Side-chain swaps in a nanobody against ribosomal protein bS20

The target was the small ribosomal subunit protein bS20 from a Poribacteria bacterium.

Target sequence: MLRLSARRPEEKFSKGVFVLHRQSAKKHARADKAKRNRNRHRKATLRTVMKQAEIALAEGNVETAQELCRTTTSLLDRAASKGVIKKGTANRQKSRLISKLHALTAEAA

Starting nanobody, numbered sequentially along the chain: QVQLQESGGGLVQAGGSLRLSCAASGSISSNDPMGWYRQAPGKQREFVAISISKVTYYAGSVKGRFTISRDNAKNTVYLQMNSLEPEDTAVYYCNVIKDLERYWGQGTQVTVSA

Computed backbone of the complex, before any changes:
Amino acid sequence: MLRLSARRPEEKFSKGVFVLHRQSAKKHARADKAKRNRNRHRKATLRTVMKQAEIALAEGNVETAQELCRTTTSLLDRAASKGVIKKGTANRQKSRLISKLHALTAEAA
Amino acid sequence: QVQLQESGGGLVQAGGSLRLSCAASGSISSNDPMGWYRQAPGKQREFVAISISKVTYYAGSVKGRFTISRDNAKNTVYLQMNSLEPEDTAVYYCNVIKDLERYWGQGTQVTVSA
């Protein structure tokens, strides 16, 4: 009754190392996908909050628009810091909101 | 990853009051927007109130009658509903944005009888 797939020295050593490399690569791939999915959802939430800020600005509610712009600015900075969006994109969106808010507050004055 | 549990709904006569509560699992900061939405039968879910940091924003139909408040130490948001009208009848949903993600509760039924 013979041996069959016998354990060879290379198999014992190499297989262990090869299996660990494959598991590590699969683990990194899943983590990378999870991060991309999380960042996609973060962008969507950011767009939703920014839409509410734009609505408040358009309605002329100075006090509410001020706080919503502060909130949106904070979220834009967080998104840039986490790599969810580029810093240039965050800076352009913040500048747009601040300009609209400044125009609104200048008219109310 | 954030679980929300609403409570405080029920049946109330027109002109009455209710206070809704929503407790969030995990840590919620003051910069995490929390709010309330509602959905009446056959209608789309609509915005009711948002608390973002220290500021509140209301739908025009509830402004002056409803008050949103929050207790960040308890990770809880409240909706005080006064002068209730039959058209306020809906399922009320709690919402939070955490780490740039929006989370919903399962809802609590509010029924206002004439």

Every structure and binding effect described here was predicted by computation, not measured.

1. The first swap was E101L, in CDR3, where Glu101 lay against the target's His41. Predicted affinity was lower, and the starting design remained the parent sequence. The variant could not be placed reliably, but an acid probably suits this basic stretch of helix better than leucine does.

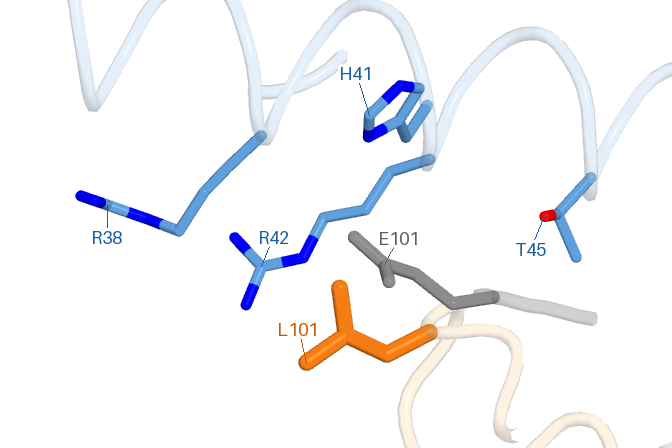
E101L near target Arg38, His41, Arg42 and Thr45, with the old side chain gray, the new one orange and target residues blue. Each close-up shows one of several predicted models, with close polar atoms joined by dashes; the text counts only contacts that most of the models share.

2. S53Q/L100R changed CDR2 and CDR3 together. Ser53 grazed the target's Glu67, while Leu100 nestled among Arg42, Leu75 and Ala79, its backbone hydrogen-bonded to Thr45. Computed binding went down, with no trustworthy pose. Arginine may be unwelcome in that partly hydrophobic, positively charged site, though the two effects could not be separated.

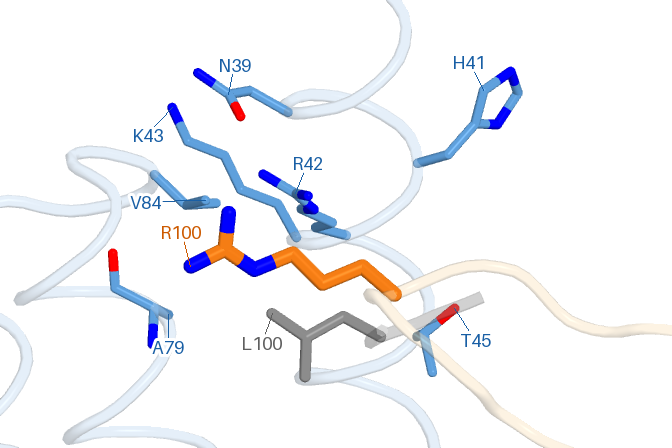
L100R with target Arg42, Thr45, Ala79 and Val84.

3. L100P/R102P replaced the same leucine along with Arg102, which rested on the target's Thr48. The pair was predicted to be deleterious, and the binding mode became uncertain. Proline restricts the backbone and has no amide hydrogen to donate, so either swap could have disturbed CDR3.

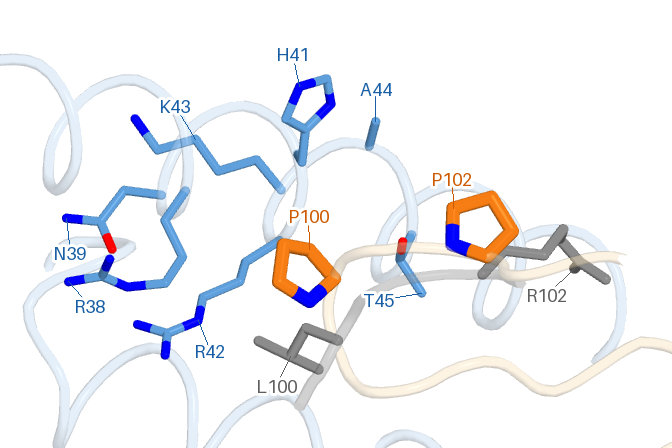
L100P/R102P beside target His41, Arg42, Ala44 and Thr45.

4. V55N put an amide in place of a CDR2 valine that leaned on the target's Glu67. Predicted affinity hardly moved, and the parent sequence was kept. Asn55 only brushed Glu67, but the binder's Tyr58 gained a backbone hydrogen bond to Thr64, and its Lys63 formed a salt bridge with target Glu63. These gains may have offset the looser packing.

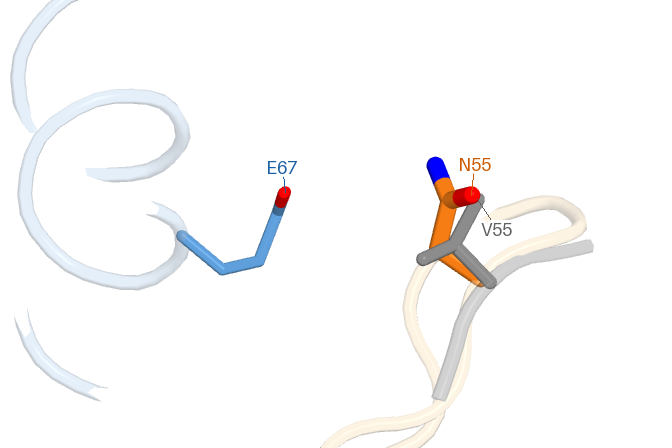
V55N next to target Glu67.

5. V55I enlarged that valine beside target Glu67 by a methylene group. Computed binding went down, and no dependable pose emerged. Since asparagine had been tolerated, the position may have little room for a longer β-branched side chain.

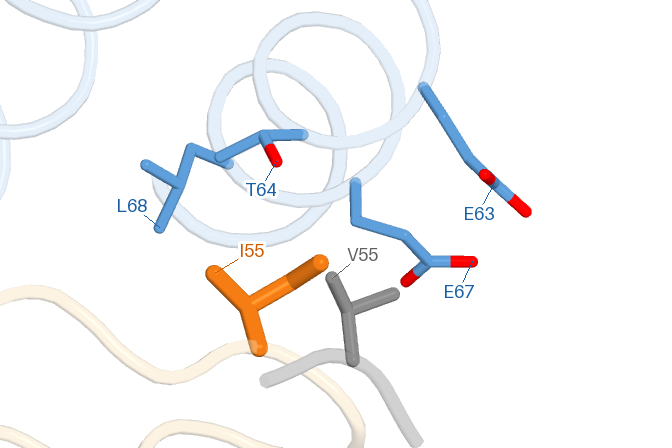
V55I with target Glu63, Thr64, Glu67 and Leu68.

6. I97F introduced a ring in CDR3, where Ile97 touched the target's Thr45. The swap was predicted to be neutral and was not kept. Phe97 reached Thr48 and Val49 as well as Thr45, so the ring fitted, but the broader contact brought no evident benefit.

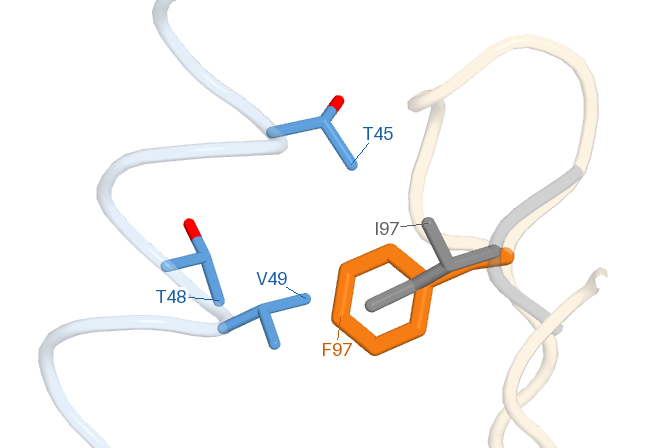
I97F facing target Thr45, Thr48 and Val49.

7. S53R, made alone, lengthened the serine that skimmed the target's Glu67. Predicted affinity was higher, and this variant became the parent sequence. Arg53 lay along target Arg70, despite their like charges. Elsewhere, the binder's Val55 reached Glu63, Tyr57 reached Glu59 and Asp99 formed a salt bridge with Arg78, while Ile52 left Thr71. The gain may have come from this wider resettling as much as from the arginine's own packing.

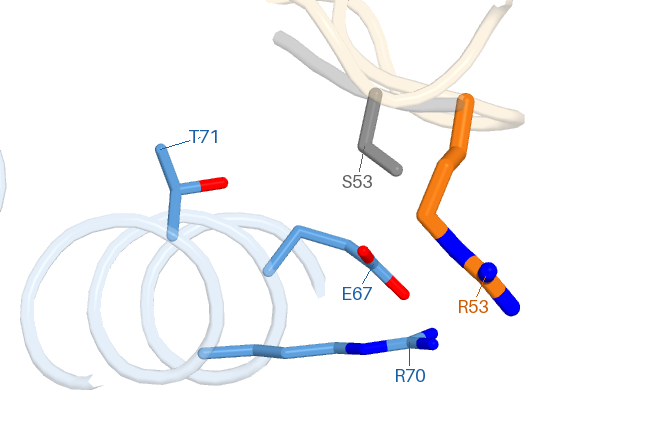
S53R with target Glu67, Arg70 and Thr71.

8. I97M offered a flexible, unbranched side chain in place of the isoleucine against target Thr45. Computed binding fell sharply, leaving no reliable pose. Methionine may support the loop less well than the stiffer isoleucine or phenylalanine, although phenylalanine had been tried in an earlier parent sequence.

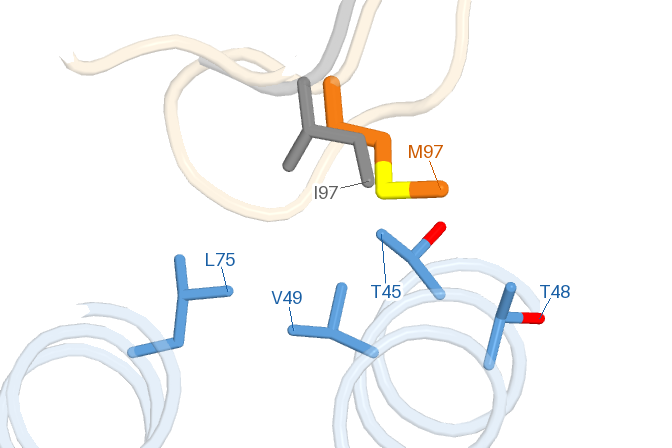
I97M near target Thr45, Thr48, Val49 and Leu75.

9. L100Y replaced the leucine now enclosed by target Arg42, Leu75, Arg78 and Ala79. The swap was predicted to be strongly deleterious, and the complex could not be modelled with confidence. A phenol ring was plausibly too bulky for this pocket between helices.

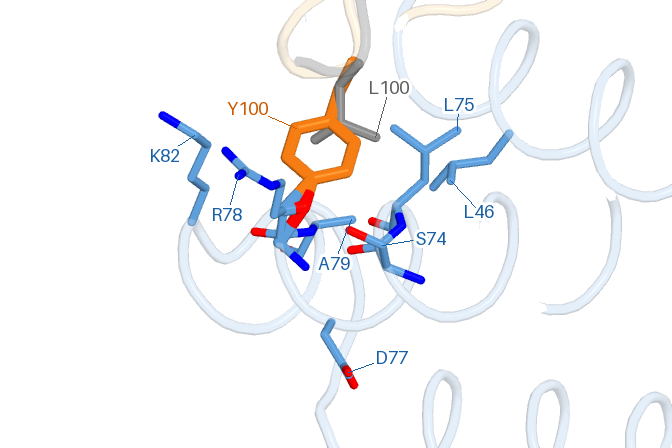
L100Y among target Leu46, Leu75, Arg78, Ala79 and Lys82.

10. D99E/E101Q altered both CDR3 acids, of which Asp99 formed a salt bridge with target Arg78 and Glu101 with Arg42. Predicted affinity was lower. Both bridges disappeared, with Glu99 only just reaching Arg78 and Gln101 brushing Arg42 and Thr45. Losing the charge at 101 may have mattered, as in step 1, but neither swap was tested alone.

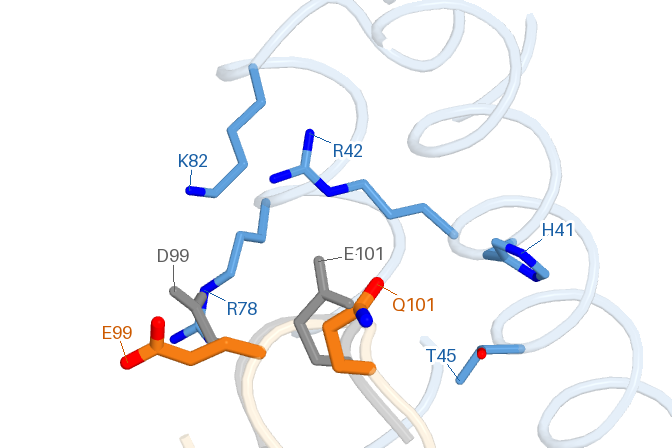
D99E/E101Q with target His41, Arg42, Thr45, Arg78 and Lys82.

11. D99V exchanged the aspartate paired with target Arg78 for a small hydrophobic residue. Computed binding went down steeply, and no convincing pose remained to show why. Valine removed the charge, but it also branches next to the backbone, which may have strained this turn of CDR3.

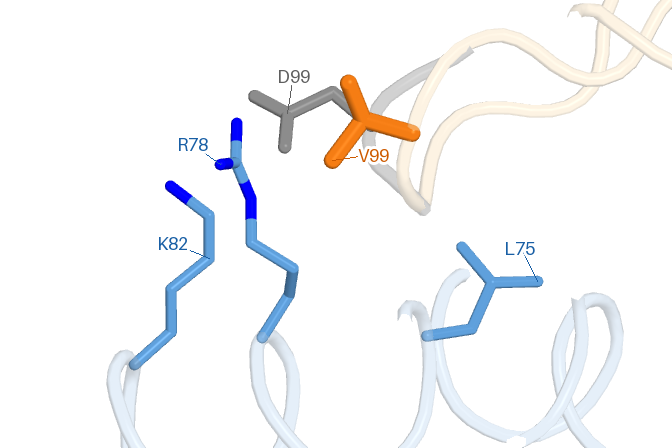
D99V near target Leu75, Arg78 and Lys82.

12. L100F put a ring without a hydroxyl into leucine's site among target Arg42, Leu75, Arg78 and Ala79. Predicted affinity was much lower, again without a settled pose. This suggested that tyrosine's difficulty had been the ring itself.

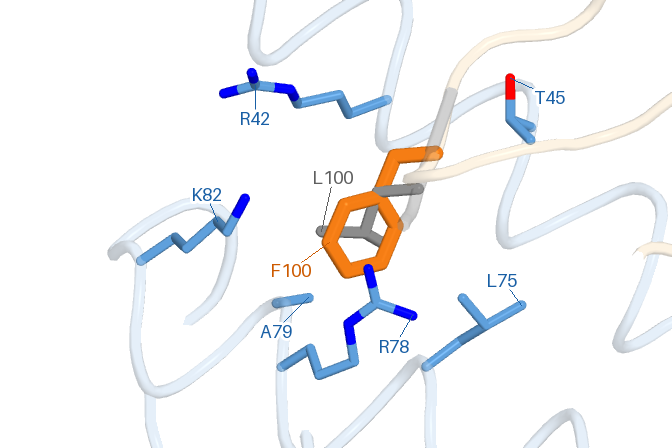
L100F with target Arg42, Thr45, Leu75, Arg78, Ala79 and Lys82.

13. I52V/R102Q shortened two side chains. Ile52 in CDR2 contacted the target's Leu68, and Arg102 lay across Thr45 and Thr48, hydrogen-bonding to the latter. The pair was predicted to be beneficial, and both swaps were carried forward. Val52 touched Leu68 and Thr71 only lightly, and Gln102 stayed against Thr45. Meanwhile, the binder's Arg53 gained hydrogen bonds to Thr71 and the Glu67 backbone, and Leu100 reached Leu46. Smaller side chains may have let the loops seat better, though neither swap could be credited alone.

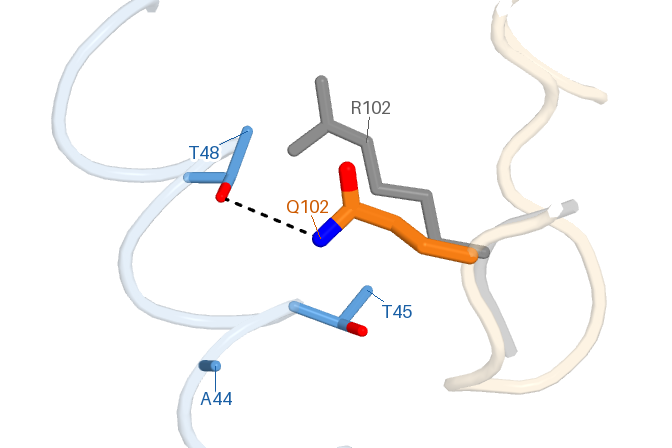
R102Q beside target Ala44, Thr45 and Thr48.

14. L100F was tried in the new parent sequence, where Leu100 contacted target Arg42, Leu46, Leu75, Arg78, Ala79 and Lys82 and made a backbone hydrogen bond to Thr45. Computed binding dropped a long way, and the pose was unreliable. The pocket apparently still could not accommodate an aromatic ring.

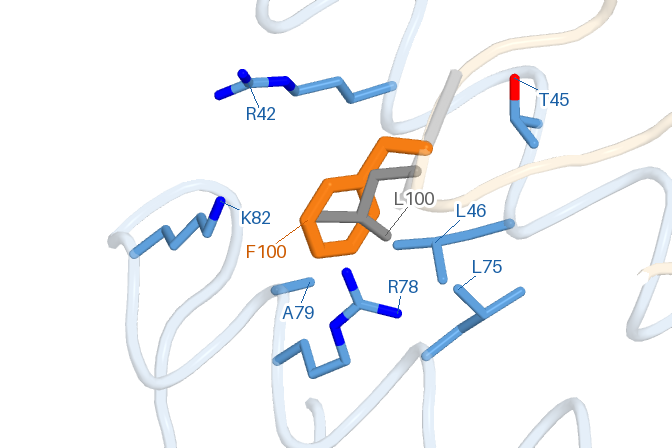
L100F amid target Arg42, Leu46, Leu75, Arg78, Ala79 and Lys82.

15. Y57L replaced a CDR2 tyrosine that covered the target's Ile55, Ala56, Glu59 and Thr64 and hydrogen-bonded to Glu59. Predicted affinity was much higher, and this became the parent sequence. Leu57 gave up Glu59 but kept the other neighbors and added target Gln52 and Leu68. The binder's Phe47 now met target Ile55, Ile50 met Leu68 and Lys54 met Glu63, although Arg53 lost packing against Glu67, as did Ile97 against Thr45. Leucine probably fitted more deeply into this largely hydrophobic groove and drew the surrounding surface closer.

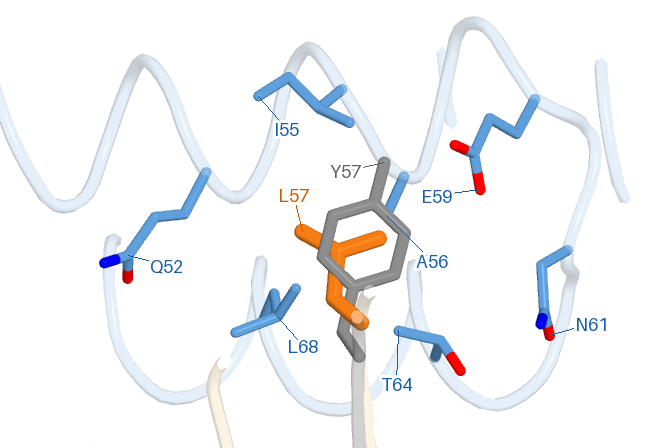
Y57L with target Gln52, Ile55, Ala56, Glu59, Thr64 and Leu68.

16. E101D shortened the acid paired with the target's Arg42. Computed binding was essentially unchanged, so glutamate stayed. Asp101 preserved the salt bridge, and the binder's Gln102 gained a backbone hydrogen bond to Thr45, while Lys54 lost packing with Glu63 and Leu100 with Leu46. Charge seemed to matter more than length here.

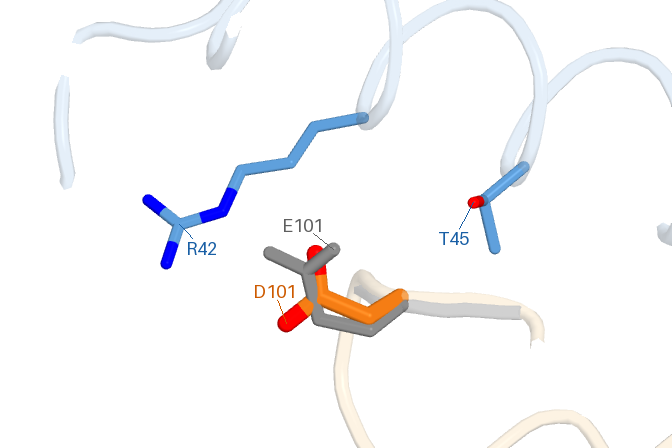
E101D near target Arg42 and Thr45.

17. P33M changed a CDR1 proline that sat against the target's Thr71. It was predicted to be neutral, and proline was retained. Met33 touched both Thr71 and Val49, and the binder's Arg53 and Ile97 recovered the contacts lost in step 15. However, Lys54 lost its packing and salt bridge with target Glu63, and Leu57 left Leu68, so gains and losses may have cancelled.

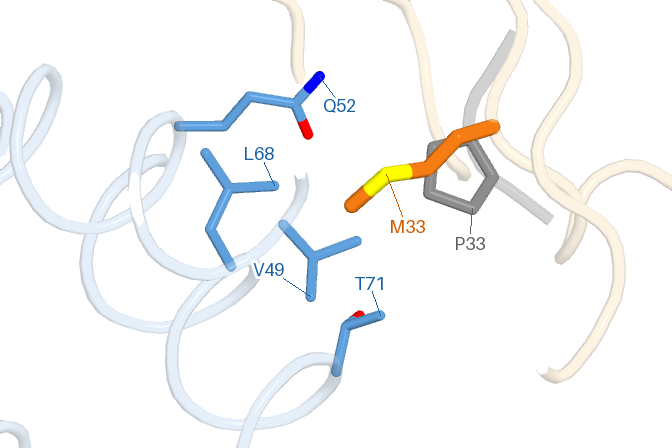
P33M facing target Val49, Gln52, Leu68 and Thr71.

18. D99L replaced the aspartate that both lay against target Arg78 and formed a salt bridge with it. Predicted affinity stayed about level, and the parent sequence stood. Leu99 still rested on Arg78, while the binder's Pro33 left Thr71 and Leu57 left Leu68. The bridge was therefore dispensable in this model. Valine's poor showing in step 11 may have reflected its shape or the earlier parent sequence more than the missing charge.

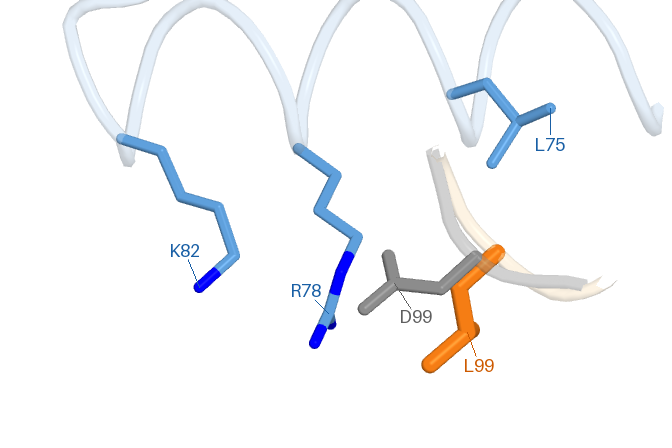
D99L with target Leu75, Arg78 and Lys82.

19. I50L/T56I changed two CDR2 residues. Ile50 contacted the target's Gln52 and Leu68, and Thr56 made a backbone hydrogen bond to Thr64. Computed binding showed no real change, and neither swap was kept. Leu50 held the same partners, whereas Ile56 merely skirted Asn61 and Thr64. The binder's Arg53 shifted its packing from Arg70 to Glu67, Gln102 gained a backbone hydrogen bond to Thr45, and Pro33 and Lys54 lost packing with Thr71 and Glu63, respectively. These small exchanges apparently balanced out.

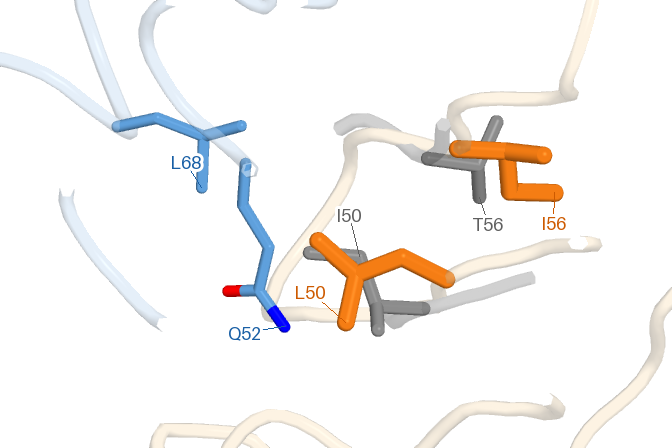
I50L/T56I near target Gln52 and Leu68.

The best design came from step 15 and carried I52V/S53R/Y57L/R102Q. Its interface was modelled confidently, and its predicted affinity was much higher than that of the starting nanobody.

Final sequence: QVQLQESGGGLVQAGGSLRLSCAASGSISSNDPMGWYRQAPGKQREFVAISVRKVTLYAGSVKGRFTISRDNAKNTVYLQMNSLEPEDTAVYYCNVIKDLEQYWGQGTQVTVSA

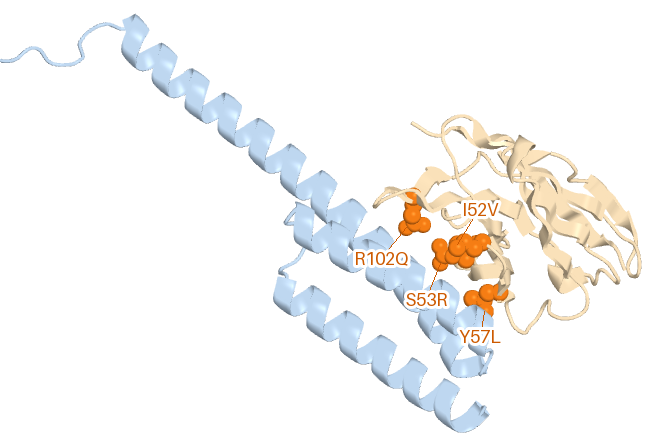
The final complex, with the target pale blue, the binder pale orange and side chains that differ from the start shown as orange spheres.

The predictions favored a binder with a leucine at each end of this helical face. Leu57 occupied the groove formed by target Gln52, Ile55, Ala56, Thr64 and Leu68, with the binder's Phe47 and Ile50 alongside. Leu100 filled the pocket lined by target Arg42, Leu46, Leu75, Arg78 and Ala79. Around these anchors, the models favored Arg53 reaching target Glu67, Arg70 and Thr71, either acid at binder position 101 facing Arg42, and Val52 and Gln102 as a pair. Binder position 97 accepted isoleucine or phenylalanine, 99 accepted aspartate or leucine, and 55 accepted valine or asparagine.

Above all, the predictions argued against aromatic rings at binder position 100, and against tyrosine at 57, methionine at 97 and valine at 99. Isoleucine at 55, loss of the acid at 101 and the paired CDR3 prolines were also disfavored. Fit seemed to count for more than added contact, since larger side chains at 33 and 97 reached more of the target without improving computed binding.